A binder at this site on a bacterial VRR-NUC domain-containing protein faced a mixed surface: a mostly nonpolar strand flanked by helices bearing glutamates and an arginine. Covering the nonpolar part sheds water favorably, but any polar group buried along the way needs a new partner.

Target sequence: MNGSSEKAIVGKILRFLNALPGCVARKRWGGGMGVAGDPDITGCLCGHHLEFEVKRPGEQPTVLQAKRLEEWRQAGAVVAVVTSVEEVRSILASEGLLEADGAETS

Starting nanobody (VHH): QVQLQESGGGLVQAGGSLRLSCAVSGITFSVLNMYWYRQAPGKQRELVAIIQINGITIYADSAKGRFTISRDNTKNTVYLQMDNLKPEDTAVYYCNALRRRRNYWGQGTQVTVSS

In silico complex, binder last:
Amino acid sequence: MNGSSEKAIVGKILRFLNALPGCVARKRWGGGMGVAGDPDITGCLCGHHLEFEVKRPGEQPTVLQAKRLEEWRQAGAVVAVVTSVEEVRSILASEGLLEADGAETS
Amino acid sequence: QVQLQESGGGLVQAGGSLRLSCAVSGITFSVLNMYWYRQAPGKQRELVAIIQINGITIYADSAKGRFTISRDNTKNTVYLQMDNLKPEDTAVYYCNALRRRRNYWGQGTQVTVSS
């Protein structure tokens, strides 16, 4: 399936996020100075810290990746494992960060 | 108000099984990632399992292969099926959700595994 590689999915998500008003998102570089298992995408949307681990559909995060996501969640970030732009959209909507997607409840 | 209510804990012999439930009210359940944690006396609370709104499940090493997290959005309930229980699984088990920078915790349910 062309265009469904993890790298391609990361690119699509970054384009989506950086097109949102108030959002800056970057691919995390994992070369020699990176933290093993850290999420693929880091960003901020209207003051909300974002950390996303990207996988191809059907793939699971490693145990280390899951541990890193939980560290970020405990620090207050919006975290998730995602496989598509649509999953990112759904998670942001669930946090009330997408105005077009609906009403907030307390 | 948001309420998370665990149930299904109890005393069980090693090798046995328990199914924990967490009923959620006061908040839209279908948009919550749900977490199970546990805390043994004198130890820090530790992650056991996660189920995301997209259906992806994630397990701590101690749970992998023995525990299964699931959810039923029609019943606003998350479950933790625990099989092949060991004495080291003895703890209070908590369900948890994070929404808009607020952590919501249940009161916990005691699981005691005797040898």

Residues are numbered sequentially along each chain, not by an antibody scheme. All structures were computed, and every outcome came from comparing predicted interfaces rather than from measurement.

## Design 1: I50P, I53D, T57I

With the CDR2 swaps I50P, I53D and T57I, the design scored below the starting nanobody. No reliable pose emerged. The binder's Ile53 had rested against target Ile91, where a charged aspartate would probably fit poorly, though any of the swaps could have been responsible.

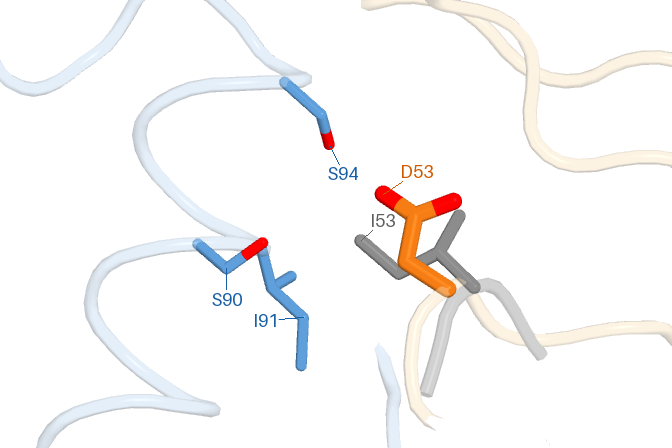
I53D near target Ser90, Ile91 and Ser94, with the old side chain gray, the new one orange and target residues blue. Only one of the repeated predictions is pictured each time, with dashes for its possible hydrogen bonds; the discussion ignores those that don't recur across predictions.

## Design 2: N33F

N33F, in CDR1, improved the modelled interface greatly and became the best design so far. Asn33 had only grazed target Val79, whereas phenylalanine lay against target Ala80 and Ile91, probably covering nonpolar surface that the small amide could not. Binder Ile58 also reached target Val81, and binder Arg100 met target Glu95. The hydrogen bonds from binder Tyr35 and Asn96 to target Arg73 dropped out, though they showed up again in later models.

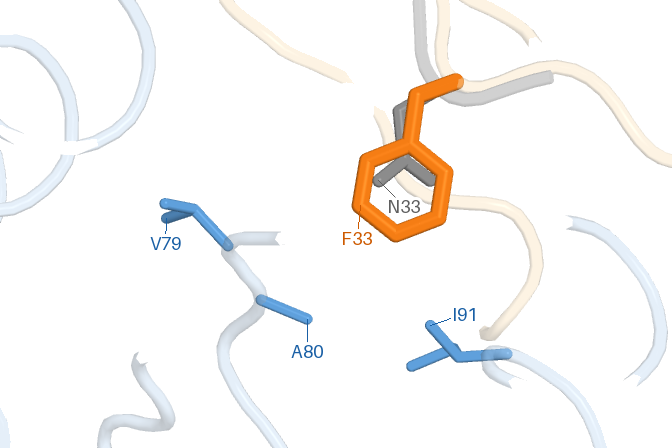
N33F beside target Val79, Ala80 and Ile91.

## Design 3: I56P

The CDR2 swap I56P was predicted to destabilize the complex severely. Ile56 had leaned on target Val81, and the variant could not be placed with confidence. Proline restricts the backbone and lacks an amide hydrogen, so it may have distorted the loop.

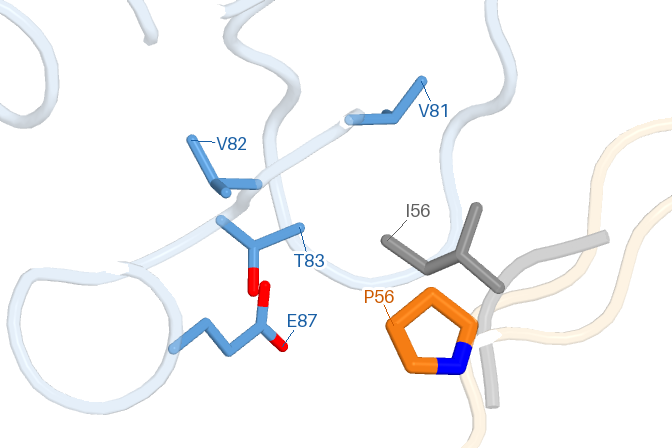
I56P with target Val81, Val82, Thr83 and Glu87.

## Design 4: I58L

I58L, also in CDR2, scored above the best design so far and replaced it. Leucine touched the same target residues as isoleucine: Pro61, Ala66 and Val81. The contacts did not explain the gain, although branching farther from the backbone may have suited this nonpolar patch.

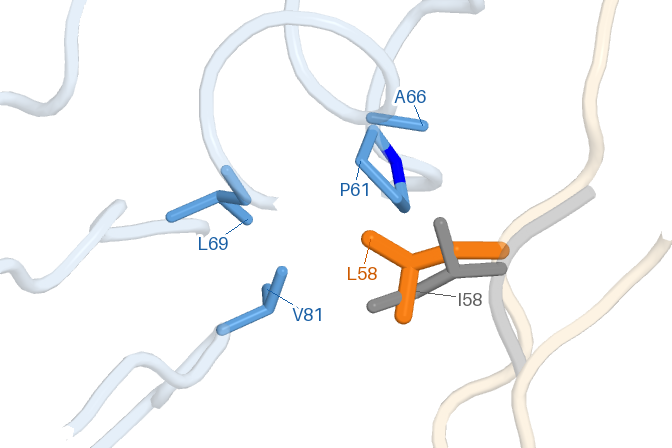
I58L among target Pro61, Ala66, Leu69 and Val81.

## Design 5: T28S, L98I, R99S

Combining T28S in CDR1 with L98I and R99S in CDR3 made the modelled interface deteriorate sharply. Binder position 28 made no lasting contact either way, and Ile98 lay against target Arg73 as Leu98 had. The clearest change was at binder position 99, where arginine's hydrogen bond to the backbone of target Ser94 gave way to a glancing touch.

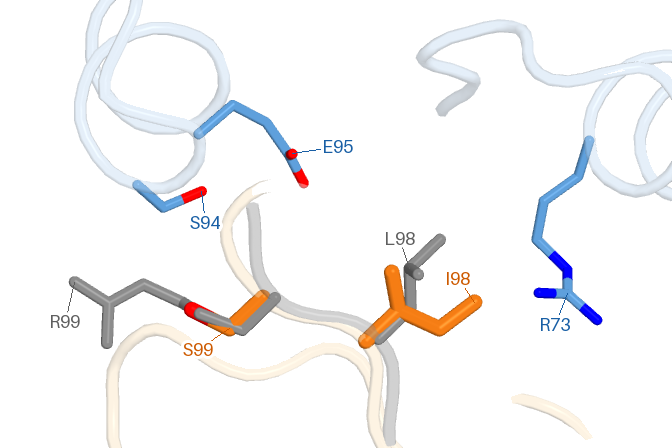
L98I and R99S near target Arg73, Ser94 and Glu95.

## Design 6: Y35H, L58K, R101Y

The design carrying Y35H, L58K and R101Y was expected to be a much weaker binder. Its pose was uncertain. Beforehand, binder Tyr35 had packed against and hydrogen-bonded to target Arg73, and binder Arg101 had bonded to target His48. Lysine also brought a charge to Leu58's nonpolar patch, so there were several plausible causes.

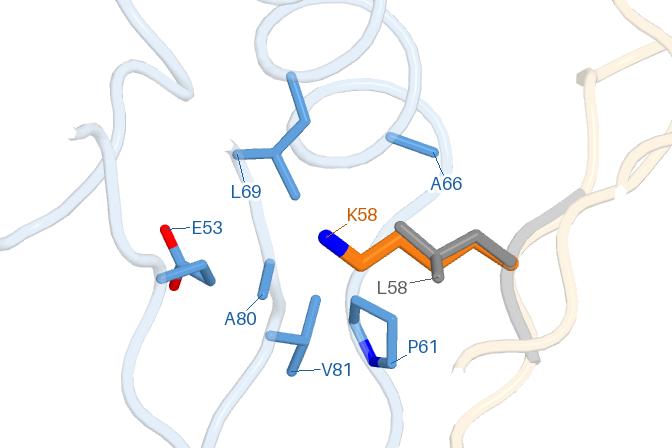
L58K, laid onto the earlier design's pose, with target Glu53, Pro61, Ala66, Leu69, Ala80 and Val81.

## Design 7: V31T

V31T, in CDR1, left the modelled interface essentially unchanged and was not kept. Valine and the similarly shaped threonine both just brushed target Ser94, which suggested that the added hydroxyl had little to engage.

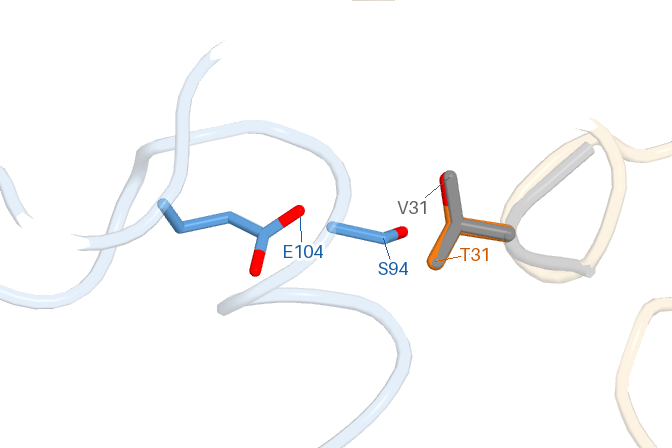
V31T near target Ser94 and Glu104.

## Design 8: L98I, R99S

L98I and R99S, this time without T28S, scored far below the best design so far. The prediction gave no dependable pose, so the fate of binder Leu98's contact with target Arg73 was unclear. T28S was evidently not needed for a large loss.

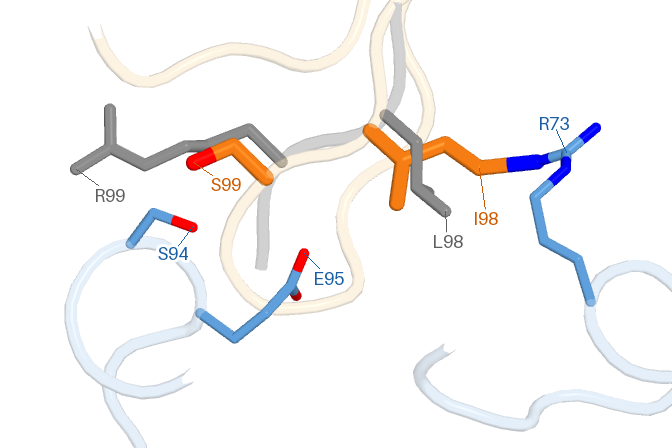
L98I and R99S with target Arg73, Ser94 and Glu95.

## Design 9: R99S

On its own, R99S was predicted to destabilize the complex strongly. The bond to the backbone of target Ser94 disappeared, and serine only skimmed target Glu95. Binder Arg101 gained a hydrogen bond to the backbone of target Gly76, apparently without compensating. With CDR3 otherwise unchanged, arginine's reach seemed important at position 99.

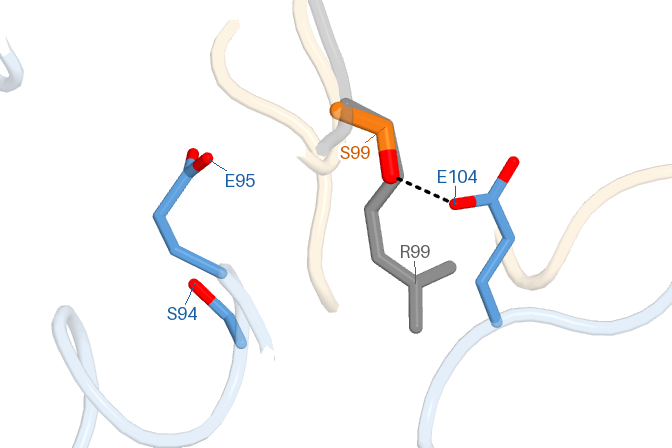
R99S near target Ser94, Glu95 and Glu104.

## Design 10: F33I, N54L, N96D

The modelled interface deteriorated badly under F33I, N54L and N96D. No trustworthy pose remained. Binder Asn54 had hydrogen-bonded to target Glu87 and the backbone of Val81, which a leucine side chain cannot do. The design also gave up the Phe33 ring and altered Asn96, a partner of target Arg73, so the loss could not be pinned on one swap.

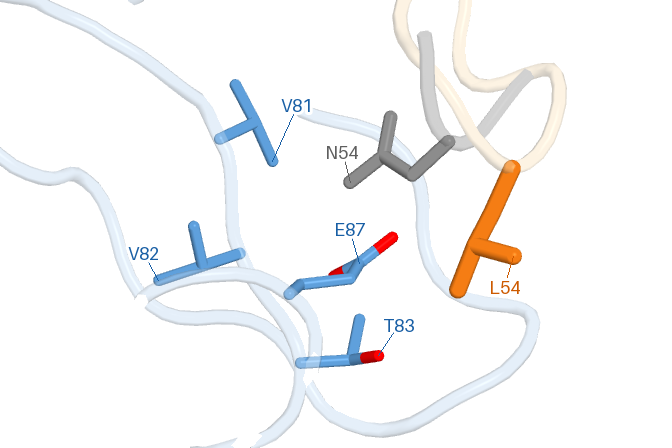
N54L with target Val81, Val82, Thr83 and Glu87.

## Design 11: V31S

V31S scored about level with the best design so far, which stayed in place. Serine grazed target Ser94 just as valine and threonine had, consistent with a peripheral position that tolerated small side chains.

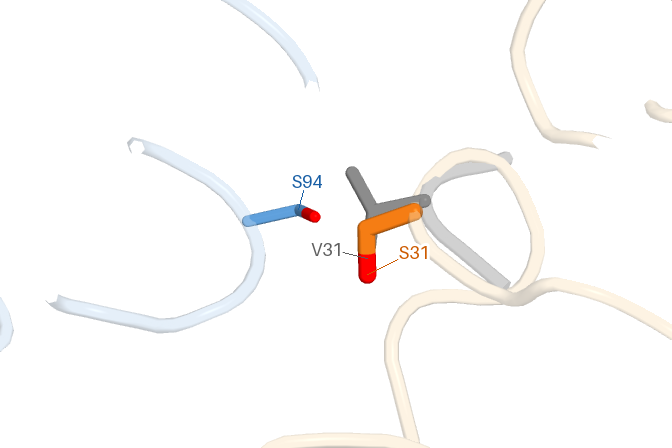
V31S beside target Ser94.

## Design 12: R99S, R102Q

Pairing R99S with R102Q in CDR3 gave what was expected to be a far weaker binder. Ser99 lost arginine's bond to target Ser94 and found no stable partner, while binder position 102 had none before or after. The result resembled that of R99S alone.

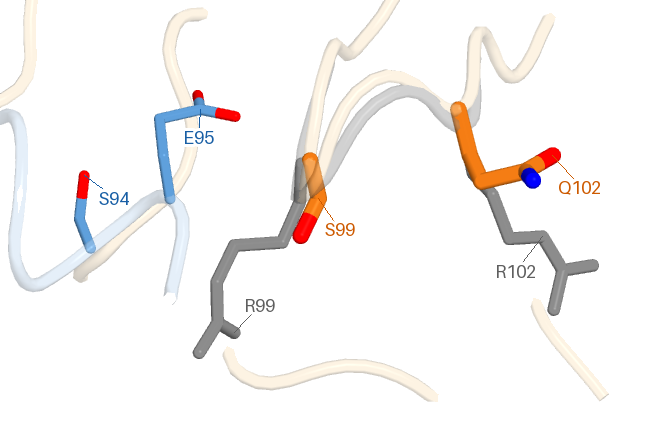
R99S and R102Q with target Ser94 and Glu95.

## Design 13: I56L, L58F

I56L and L58F together scored far below the best design so far. The variant had no well-defined pose. Both binder positions had touched target Val81, and Leu58 had also met Pro61 and Ala66. Since the replacements were still nonpolar, shape or bulk was the likelier problem, although neither swap was tried alone.

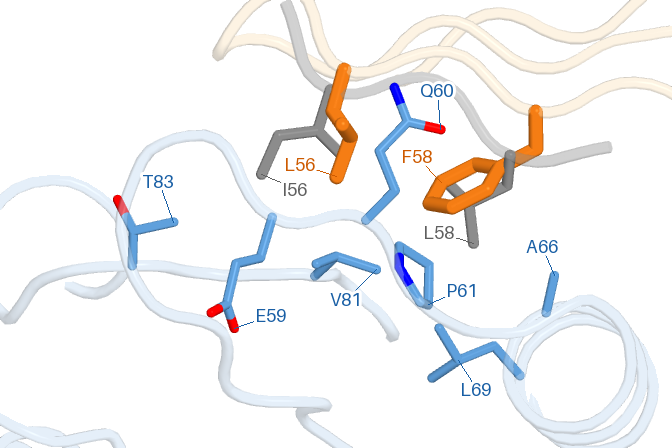
L58F and I56L with target Glu59, Gln60, Pro61, Ala66, Leu69, Val81 and Thr83.

## Design 14: N96S, L98I, R99S

The CDR3 swaps N96S, L98I and R99S were predicted to stabilize the complex, and this became the best design so far. Ser96 gave up asparagine's bond to target Arg73, Ile98 stayed against that arginine, and Ser99 skimmed target Glu95. Binder Arg100 now settled on target His48 and Val78, and binder Arg101 on Glu95, while framework Tyr37 lost its packing on target Glu70 and its bond to Gln74.

Only N96S separated this design from design 8, so it made the difference in that setting. A smaller residue there may have let the loop rearrange, with neighboring arginines taking over from Arg99.

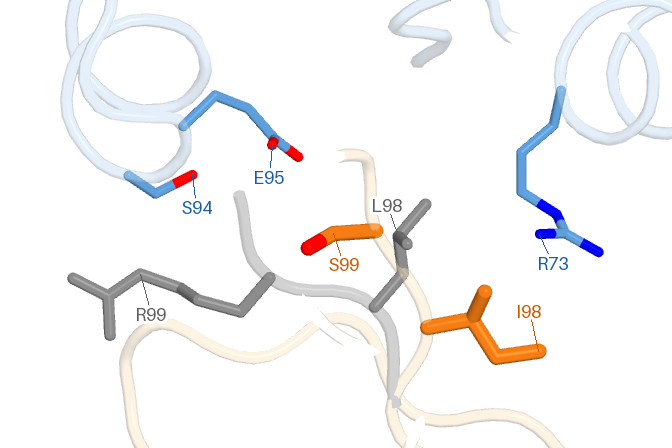
L98I and R99S alongside target Arg73, Ser94 and Glu95.

## Design 15: V31S, L32F

With V31S and L32F in CDR1, the modelled interface improved, and both swaps were carried forward. Ser31 still only brushed target Ser94, and neither residue at binder position 32 held a contact. Binder Ile53, Arg101 and Arg102 lost contacts with target Ser90, Glu95 and Ser94, respectively, so the contacts left the gain unexplained. V31S had been neutral earlier, hinting at an indirect effect of Phe32, but L32F was never tried alone.

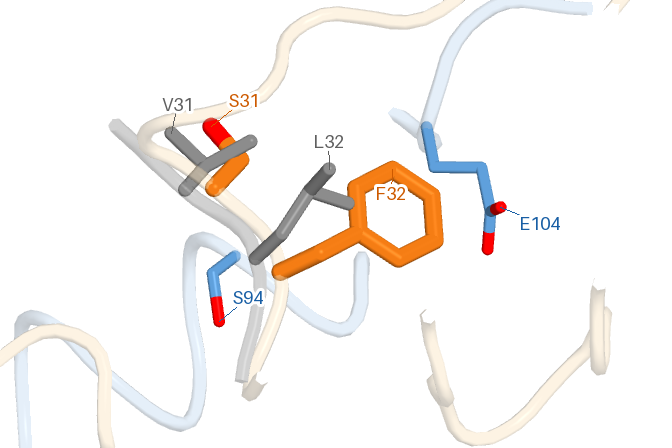
V31S and L32F with target Ser94 and Glu104.

## Design 16: F33A, L58A, R102L

F33A, L58A and R102L were predicted to destabilize the complex heavily. The binder's placement became uncertain. Its Arg102 had held no lasting contact, whereas Phe33 had covered target Ala80 and Ile91, and Leu58 had covered Pro61, Ala66 and Val81. Alanines probably left those patches unfilled, though the swaps were not separated.

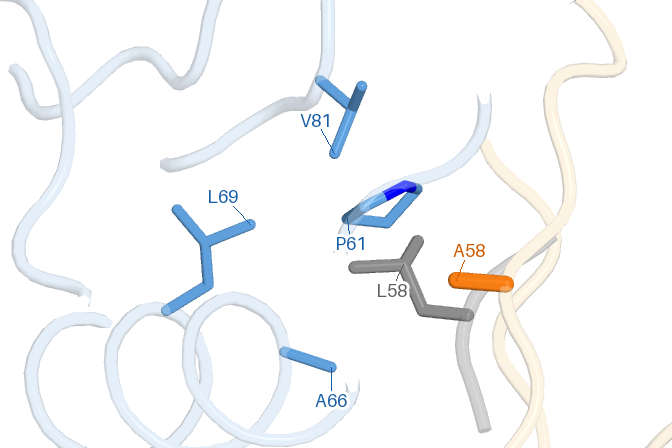
L58A among target Pro61, Ala66, Leu69 and Val81.

## What the predictions favored

Design 15 was the best overall, carrying V31S, L32F, N33F, I58L, N96S, L98I and R99S. It scored far above the start, with a confidently predicted interface.

Final sequence: QVQLQESGGGLVQAGGSLRLSCAVSGITFSSFFMYWYRQAPGKQRELVAIIQINGITLYADSAKGRFTISRDNTKNTVYLQMDNLKPEDTAVYYCSAISRRRNYWGQGTQVTVSS

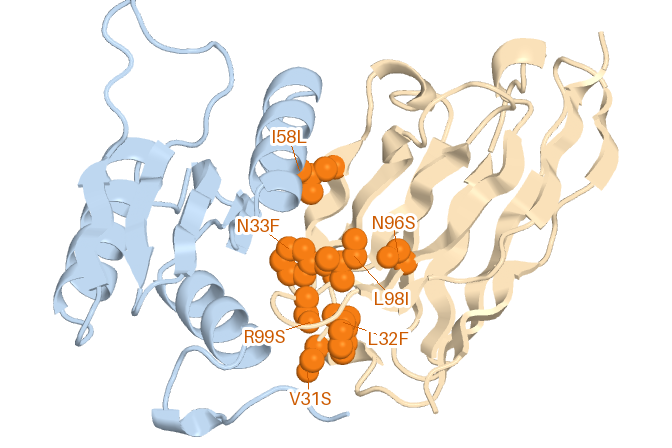
The final complex, with the target pale blue, the binder pale orange and side chains that differ from the start as orange spheres.

The predictions favored well-fitted nonpolar side chains on and around the target's strand: an aromatic ring at binder position 33 over Ala80 and Ile91, leucine at 58 against Pro61, Ala66 and Val81, and isoleucines at 53 and 56. Beside them, binder Gln52 and Asn54 supplied hydrogen bonds to the backbone of target Val81, and Asn54 also bonded to Glu87.

Around this core, binder Tyr35 and Ile98 lay against target Arg73, and Tyr37 bonded to Glu70 and Arg73. The predictions also favored a CDR3 arginine reaching the helix end at target Ser94 and Glu95. Arg99 served at first, and finally Arg100, which also covered target His48, Val78 and Leu97.

The models argued against proline at binder position 56 and against R99S unless both N96S and L98I accompanied it. On the weaker evidence of combined swaps, they also disfavored charges at 53 or 58, smaller residues at 33, alanine or phenylalanine at 58, and losing the amide at 54.